The target is a Dabb family protein from Propionibacteriales.

Target sequence: MTAPHQAQPPLQHIVLLKFPQALTATDDAEMRAMVAGWPDAIGSMDELHFGGDLTGERTRGYQYLMFTVFADADTLASYVAHPAHQEFVAWLDARGCERLAFDYYLDESTRFA

Starting binder sequence: SPAEFLSLVRAFAERLEEGDDAGARRYLRQAVRVAREMPDTKWSRFPQESIVELLRGALEAAQ

All structures and binding outcomes described here are computed predictions, and none has been tested experimentally.

## Step 1: p.Leu6Phe

p.Leu6Phe is predicted to be highly unfavorable for binding. Leu6, in the binder's first helix, rests against target Ala33 and Met34, whereas the variant cannot be placed on the target with confidence. The rigid aromatic ring may be too bulky for this spot.

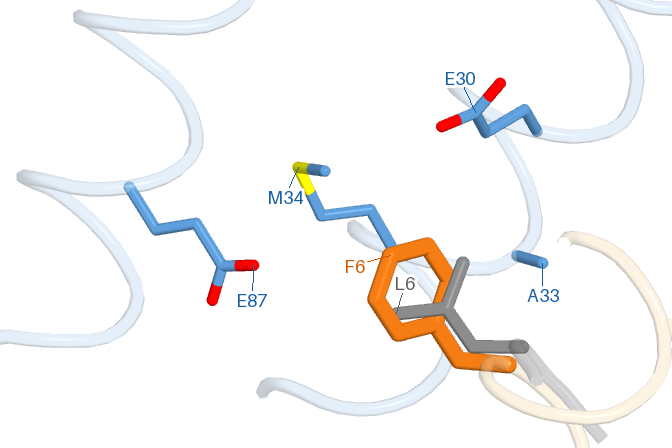
p.Leu6Phe near target Glu30, Ala33, Met34 and Glu87, with the old side chain in gray, the new one in orange and target residues in blue. The close-ups each come from a single predicted structure, whose polar contacts are dashed; the text goes by what most predictions agree on, which may be fewer bonds.

## Step 2: p.Arg10Gln/p.Ile51Gln

For p.Arg10Gln/p.Ile51Gln, the computed verdict is strongly detrimental. In the parent sequence, Arg10 (helix 1) forms salt bridges with target Glu30 and Glu87, while Ile51 (helix 3) covers target Ala29, Arg32 and Ala33. No reliable complex emerges for the variant. Glutamine offers neither the positive charge nor the hydrophobic surface, and either loss could be responsible.

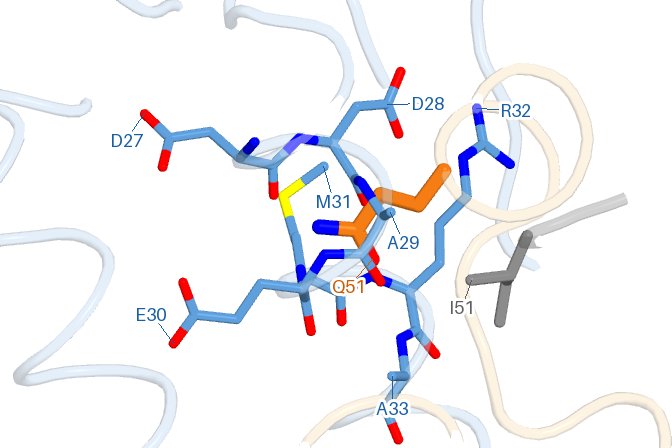
p.Ile51Gln beside target Asp27 to Ala33, with the variant overlaid on the parent's pose.

## Step 3: p.Asp40Asn/p.Ser44Tyr

The p.Asp40Asn/p.Ser44Tyr variant is predicted to bind the target better. Neither original loop residue makes a steady contact, nor does the binder's new Asn40, but Tyr44 reaches target Pro39. Aromatic rings pack well against proline, and removing a negative charge may also help near an acidic surface, although the two effects cannot be separated. Both mutations enter the parent sequence.

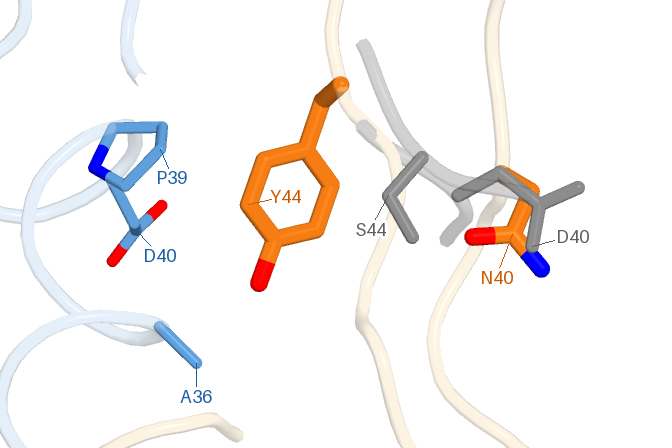
p.Ser44Tyr and p.Asp40Asn with target Ala36, Pro39 and Asp40, the old binder overlaid on the new pose.

## Step 4: p.Gln48His

Should the binder carry p.Gln48His, its affinity is expected to rise. Gln48, in helix 3, has no stable partner, whereas His48 lies against target Ala36. The compact, flat ring appears to suit this small methyl side chain, enough to outweigh the loss of binder contacts from Pro2 to target Gly37, Leu54 to Asp28 and Leu55 to Ala29. The mutation is kept.

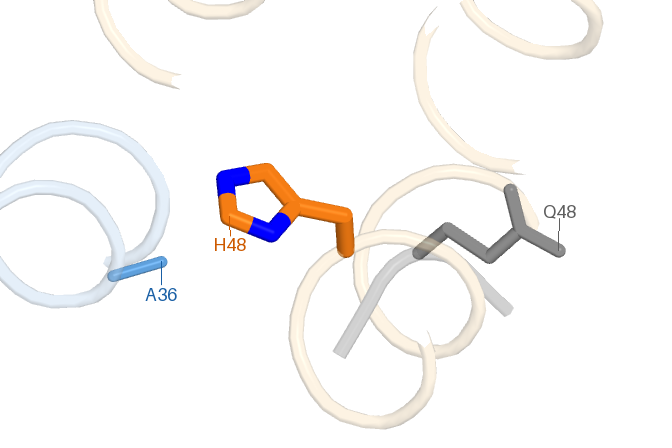
p.Gln48His beside target Ala36.

## Step 5: p.Val9Ile/p.Leu16Ile

p.Val9Ile/p.Leu16Ile is modelled as very unfavorable for binding. Both sites lie in helix 1 and keep their partners: residue 9 meets target Ala29, Glu30 and Ala33, and residue 16 only grazes target Thr26. Binder Leu54 and Leu55 even gain contacts, so the contacts do not explain the decline, and the parent sequence stands.

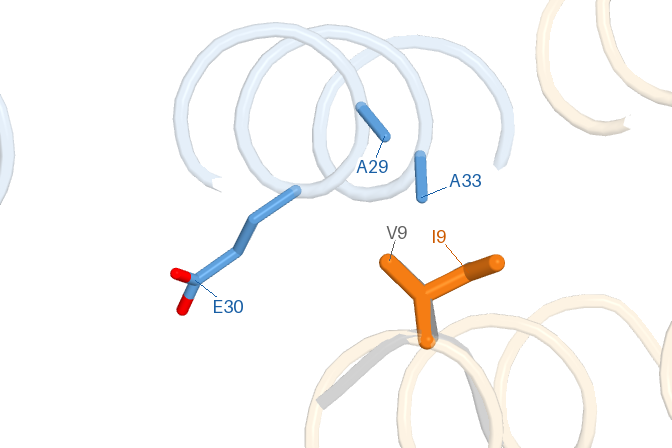
p.Val9Ile against target Ala29, Glu30 and Ala33.

## Step 6: p.Lys42Asn/p.Ile51Trp

The predicted effect of p.Lys42Asn/p.Ile51Trp is severely detrimental. The variant has no dependable binding pose. Asparagine cannot reproduce the salt bridge from loop residue Lys42 to target Glu47, and tryptophan may overfill the space that Ile51 occupies over target Ala29, Arg32 and Ala33. Their separate contributions are unknown.

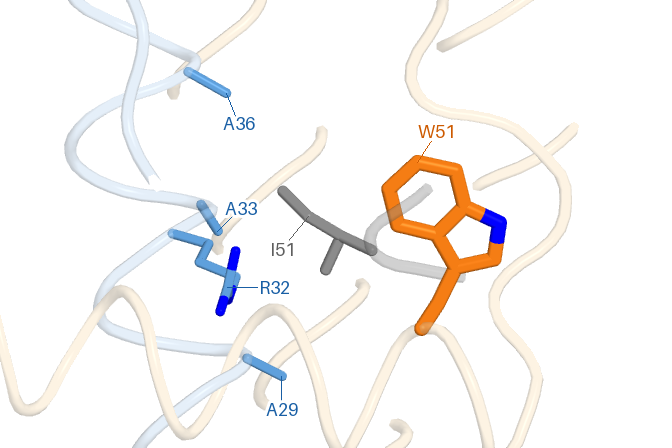
p.Ile51Trp near target Ala29, Arg32, Ala33 and Ala36, with the variant superimposed on the parent's pose.

## Step 7: p.Ser7Arg/p.Leu54Gln

The p.Ser7Arg/p.Leu54Gln variant is predicted to bind the target much worse. Residue 7, in helix 1, has no steady contact in either form. In helix 3, Leu54 packs against target Ala29, whereas Gln54 leaves it and hydrogen bonds to target Asp28, Arg32 and the Ala25 backbone. Polar groups at an interface must give up water, so these bonds may not repay the lost hydrophobic contact.

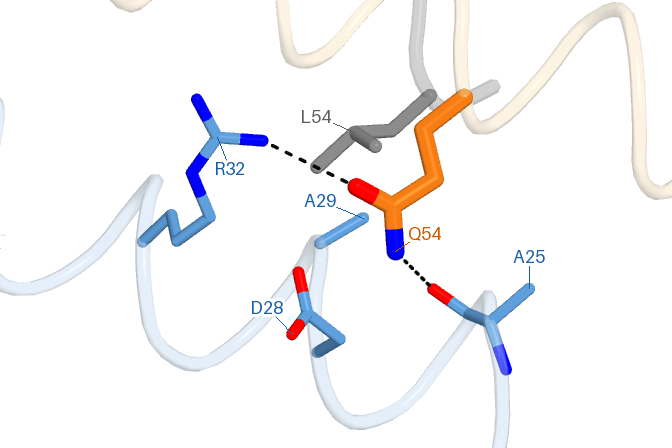
p.Leu54Gln among target Ala25, Asp28, Ala29 and Arg32.

## Step 8: p.Val9Lys

With p.Val9Lys, the binder's affinity is expected to fall sharply. Val9 sits against target Ala29, Glu30 and Ala33, and the lysine variant yields no trustworthy complex. Although Glu30 is acidic, a long, charged side chain is probably hard to accommodate against the two alanines.

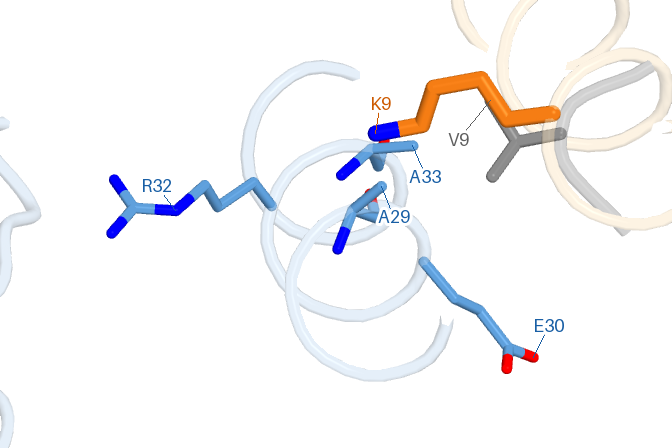
p.Val9Lys near target Ala29, Glu30, Arg32 and Ala33, with the variant overlaid on the parent's pose.

## Step 9: p.Phe5Leu

p.Phe5Leu is predicted to be unfavorable for binding. Phe5, in helix 1, covers target Ala33, but the smaller leucine makes no lasting contact. Binder Val9 also loses Ala33 and His48 loses target Ala36, while Leu54 and Leu55 gain contacts. The ring's reach seems to help seat the binder along the target helix.

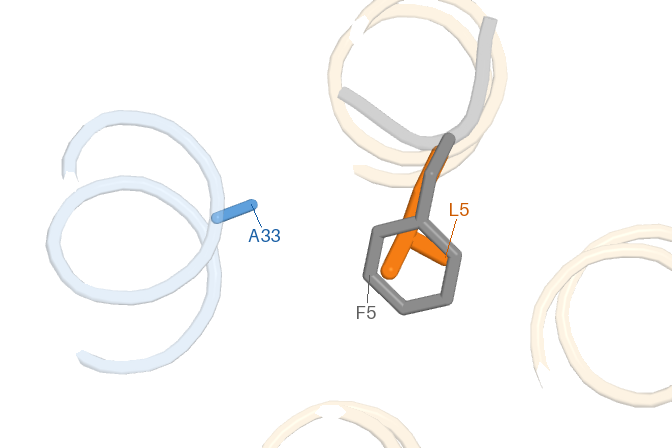
p.Phe5Leu near target Ala33.

## Step 10: p.His48Phe/p.Glu53Arg

For p.His48Phe/p.Glu53Arg, the modelled verdict is detrimental. Phe48 meets target Ala36 as histidine does, and residue 53, also in helix 3, has no steady partner before or after. Binder Trp43 loses its contact with target Glu47, which may indicate a shifted loop, but neither mutation can be singled out.

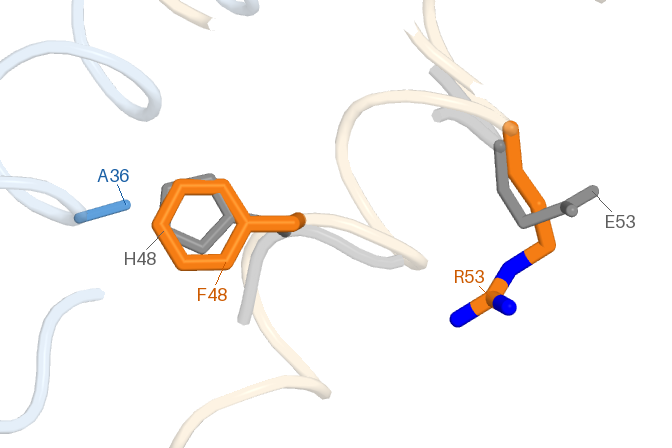
p.His48Phe and p.Glu53Arg with target Ala36.

## Step 11: p.Glu14Ala/p.Phe46Arg

The p.Glu14Ala/p.Phe46Arg variant is expected to bind the target better. Neither residue 14 (helix 1) nor residue 46 (helix 3) steadily touches the target in either form, so direct contacts offer no explanation. Together the mutations make the binder more positive, which may suit a site rich in aspartate and glutamate. Both are carried forward.

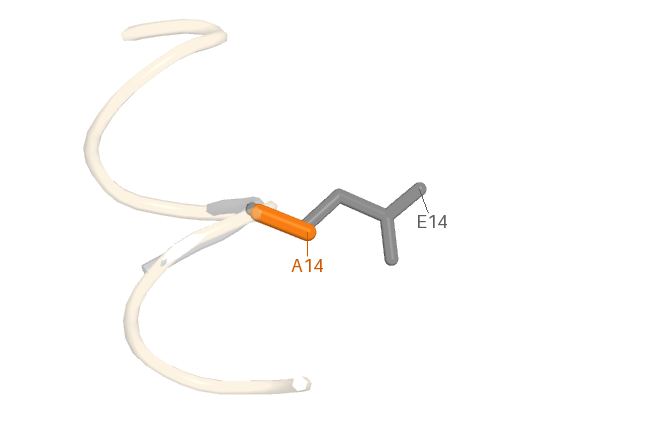
p.Glu14Ala, with no target residue close enough to be drawn.

## Step 12: p.Ser7Pro/p.Glu17Asp

Should the binder carry p.Ser7Pro/p.Glu17Asp, its predicted affinity will fall. Neither helix 1 position engages the target steadily, before or after. Elsewhere, binder Tyr44 loses the hydrogen bond and packing that it makes with target Asp40 in the current parent sequence. Proline disrupts helices and aspartate favors them less than glutamate does, so the effect may act through the binder's fold.

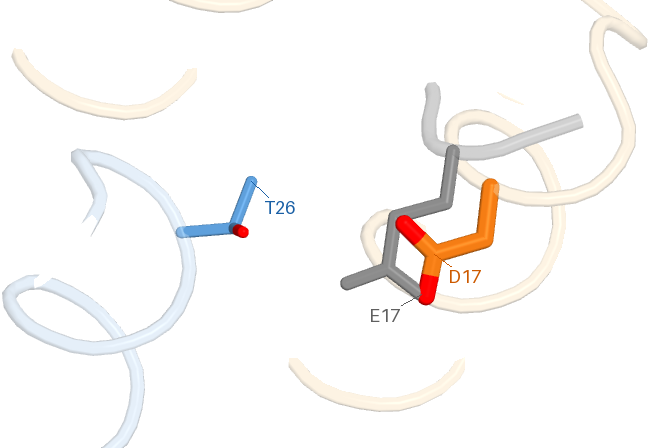
p.Glu17Asp near target Thr26.

## Step 13: p.Tyr44Ser/p.Ser50Glu

p.Tyr44Ser/p.Ser50Glu is computed to be strongly unfavorable for binding. Serine at loop position 44 gives up both the packing and the hydrogen bond with target Asp40, and neighboring Trp43 loses target Glu47. Residue 50, in helix 3, has no steady contact in either form. The result agrees with step 3 in suggesting that tyrosine secures the loop, although the added negative charge may also contribute.

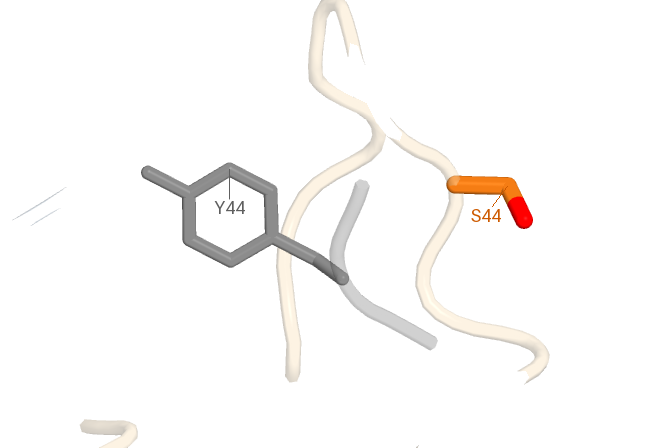
p.Tyr44Ser, with the old binder overlaid on the new pose and no target residue near enough to be drawn.

## Step 14: p.His48Tyr/p.Ile51Val

The predicted verdict on p.His48Tyr/p.Ile51Val is detrimental. Tyr48 stays against target Ala36 and adds a hydrogen bond to its backbone, while Val51 keeps the partners of Ile51 with a smaller side chain. Binder Trp43, however, loses target Pro39 and Glu47. The larger ring could displace the loop, or valine could fill its site less well.

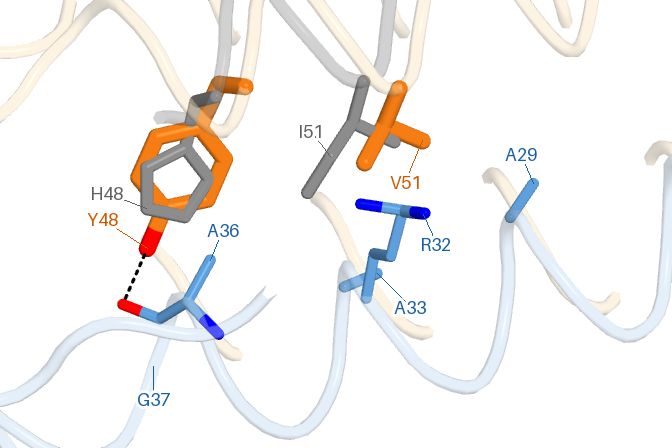
p.Ile51Val and p.His48Tyr with target Ala29, Arg32, Ala33, Ala36 and Gly37.

## Step 15: p.Phe12Asn/p.His48Trp

The p.Phe12Asn/p.His48Trp variant is modelled to bind the target far worse. Phe12, in helix 1, packs against target Thr26, which asparagine only brushes. Trp48 still meets target Ala36, but binder Trp43 loses Pro39 and Glu47, and Tyr44 loses its hydrogen bond to target Asp40. Every ring larger than histidine at position 48 thus coincides with lost loop contacts, although always alongside a second mutation.

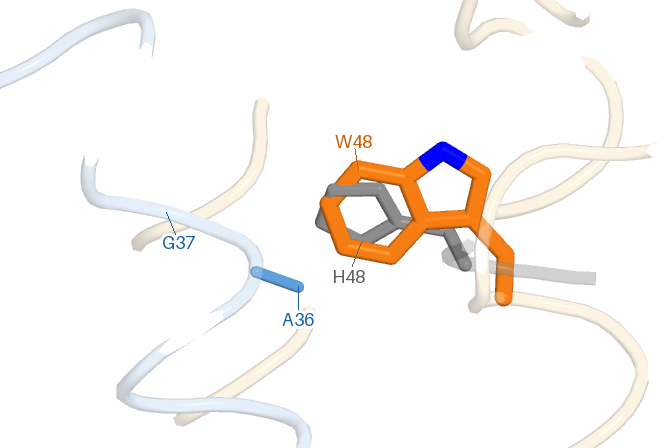
p.His48Trp beside target Ala36 and Gly37.

## Step 16: p.Ala13Leu

If the binder carries p.Ala13Leu, its affinity is predicted to drop steeply. Ala13, in helix 1, touches target Thr26, and leucine extends to Glu30 as well. Meanwhile, binder Val9 loses its packing against target Ala29 and Glu30, and Arg10 its packing against Glu30. The larger side chain appears to wedge the helices apart.

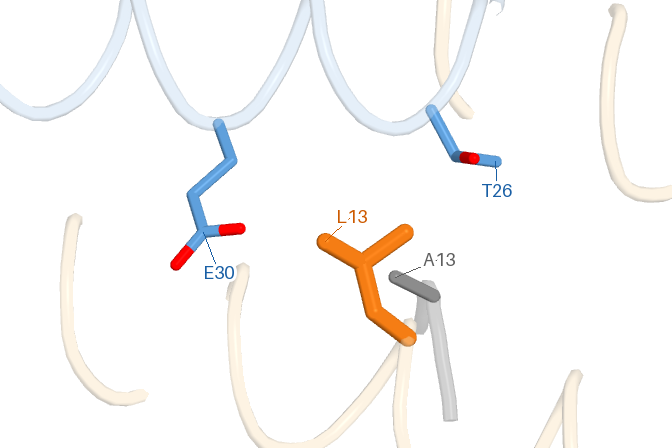
p.Ala13Leu against target Thr26 and Glu30.

## Step 17: p.Leu54Gln

p.Leu54Gln alone is predicted to be highly unfavorable for binding. As in step 7, glutamine trades the contact with target Ala29 for hydrogen bonds to Asp28, Arg32 and the Ala25 backbone. This mutation therefore suffices for a large decline, suggesting that hydrophobic packing here is worth more than the polar network.

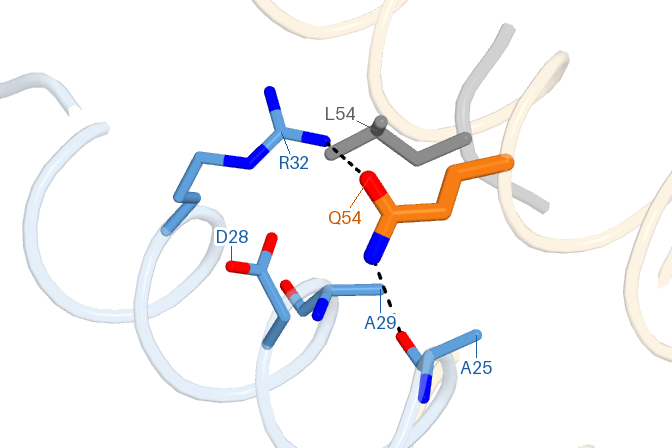
p.Leu54Gln with target Ala25, Asp28, Ala29 and Arg32.

## Final design and target preferences

The best design carries p.Glu14Ala/p.Asp40Asn/p.Ser44Tyr/p.Phe46Arg/p.Gln48His. It is predicted to bind far better than the starting binder, with a confidently modelled interface.

Final binder sequence: SPAEFLSLVRAFAARLEEGDDAGARRYLRQAVRVAREMPNTKWYRRPHESIVELLRGALEAAQ

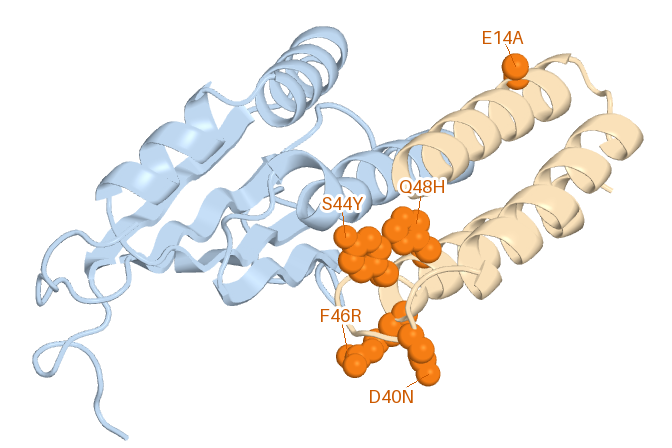
The final complex, with the target in pale blue, the binder in pale orange and side chains that differ from the start as orange spheres.

The predictions favor closely fitted hydrophobic side chains over the target's helical surface at Thr26, Ala29, Ala33 and Met34. Single mutations support the binder's aromatic Phe5, aliphatic Leu6, Val9 and Leu54, and small Ala13, while the evidence for Phe12 and Ile51 comes only from paired mutations. Over target Ala36, histidine is the preferred residue among those tried at binder position 48.

Around this patch, the favored design meets target acids with complementary groups: Arg10 pairs with Glu30 and Glu87, Lys42 pairs with Glu47, and Tyr44 hydrogen bonds to Asp40. Binder Trp43 adds packing against target Pro39, Asp46 and Glu47. A more positive overall charge may help, although variants that add arginine do not always improve.

The predictions disfavor extra bulk at binder positions 6 and 13, charge at 9, a smaller side chain at 5 and a polar one at 54. Less certainly, they also disfavor larger rings at 48 and proline within helix 1. New hydrogen bonds or contacts do not by themselves improve predicted binding when existing packing is lost.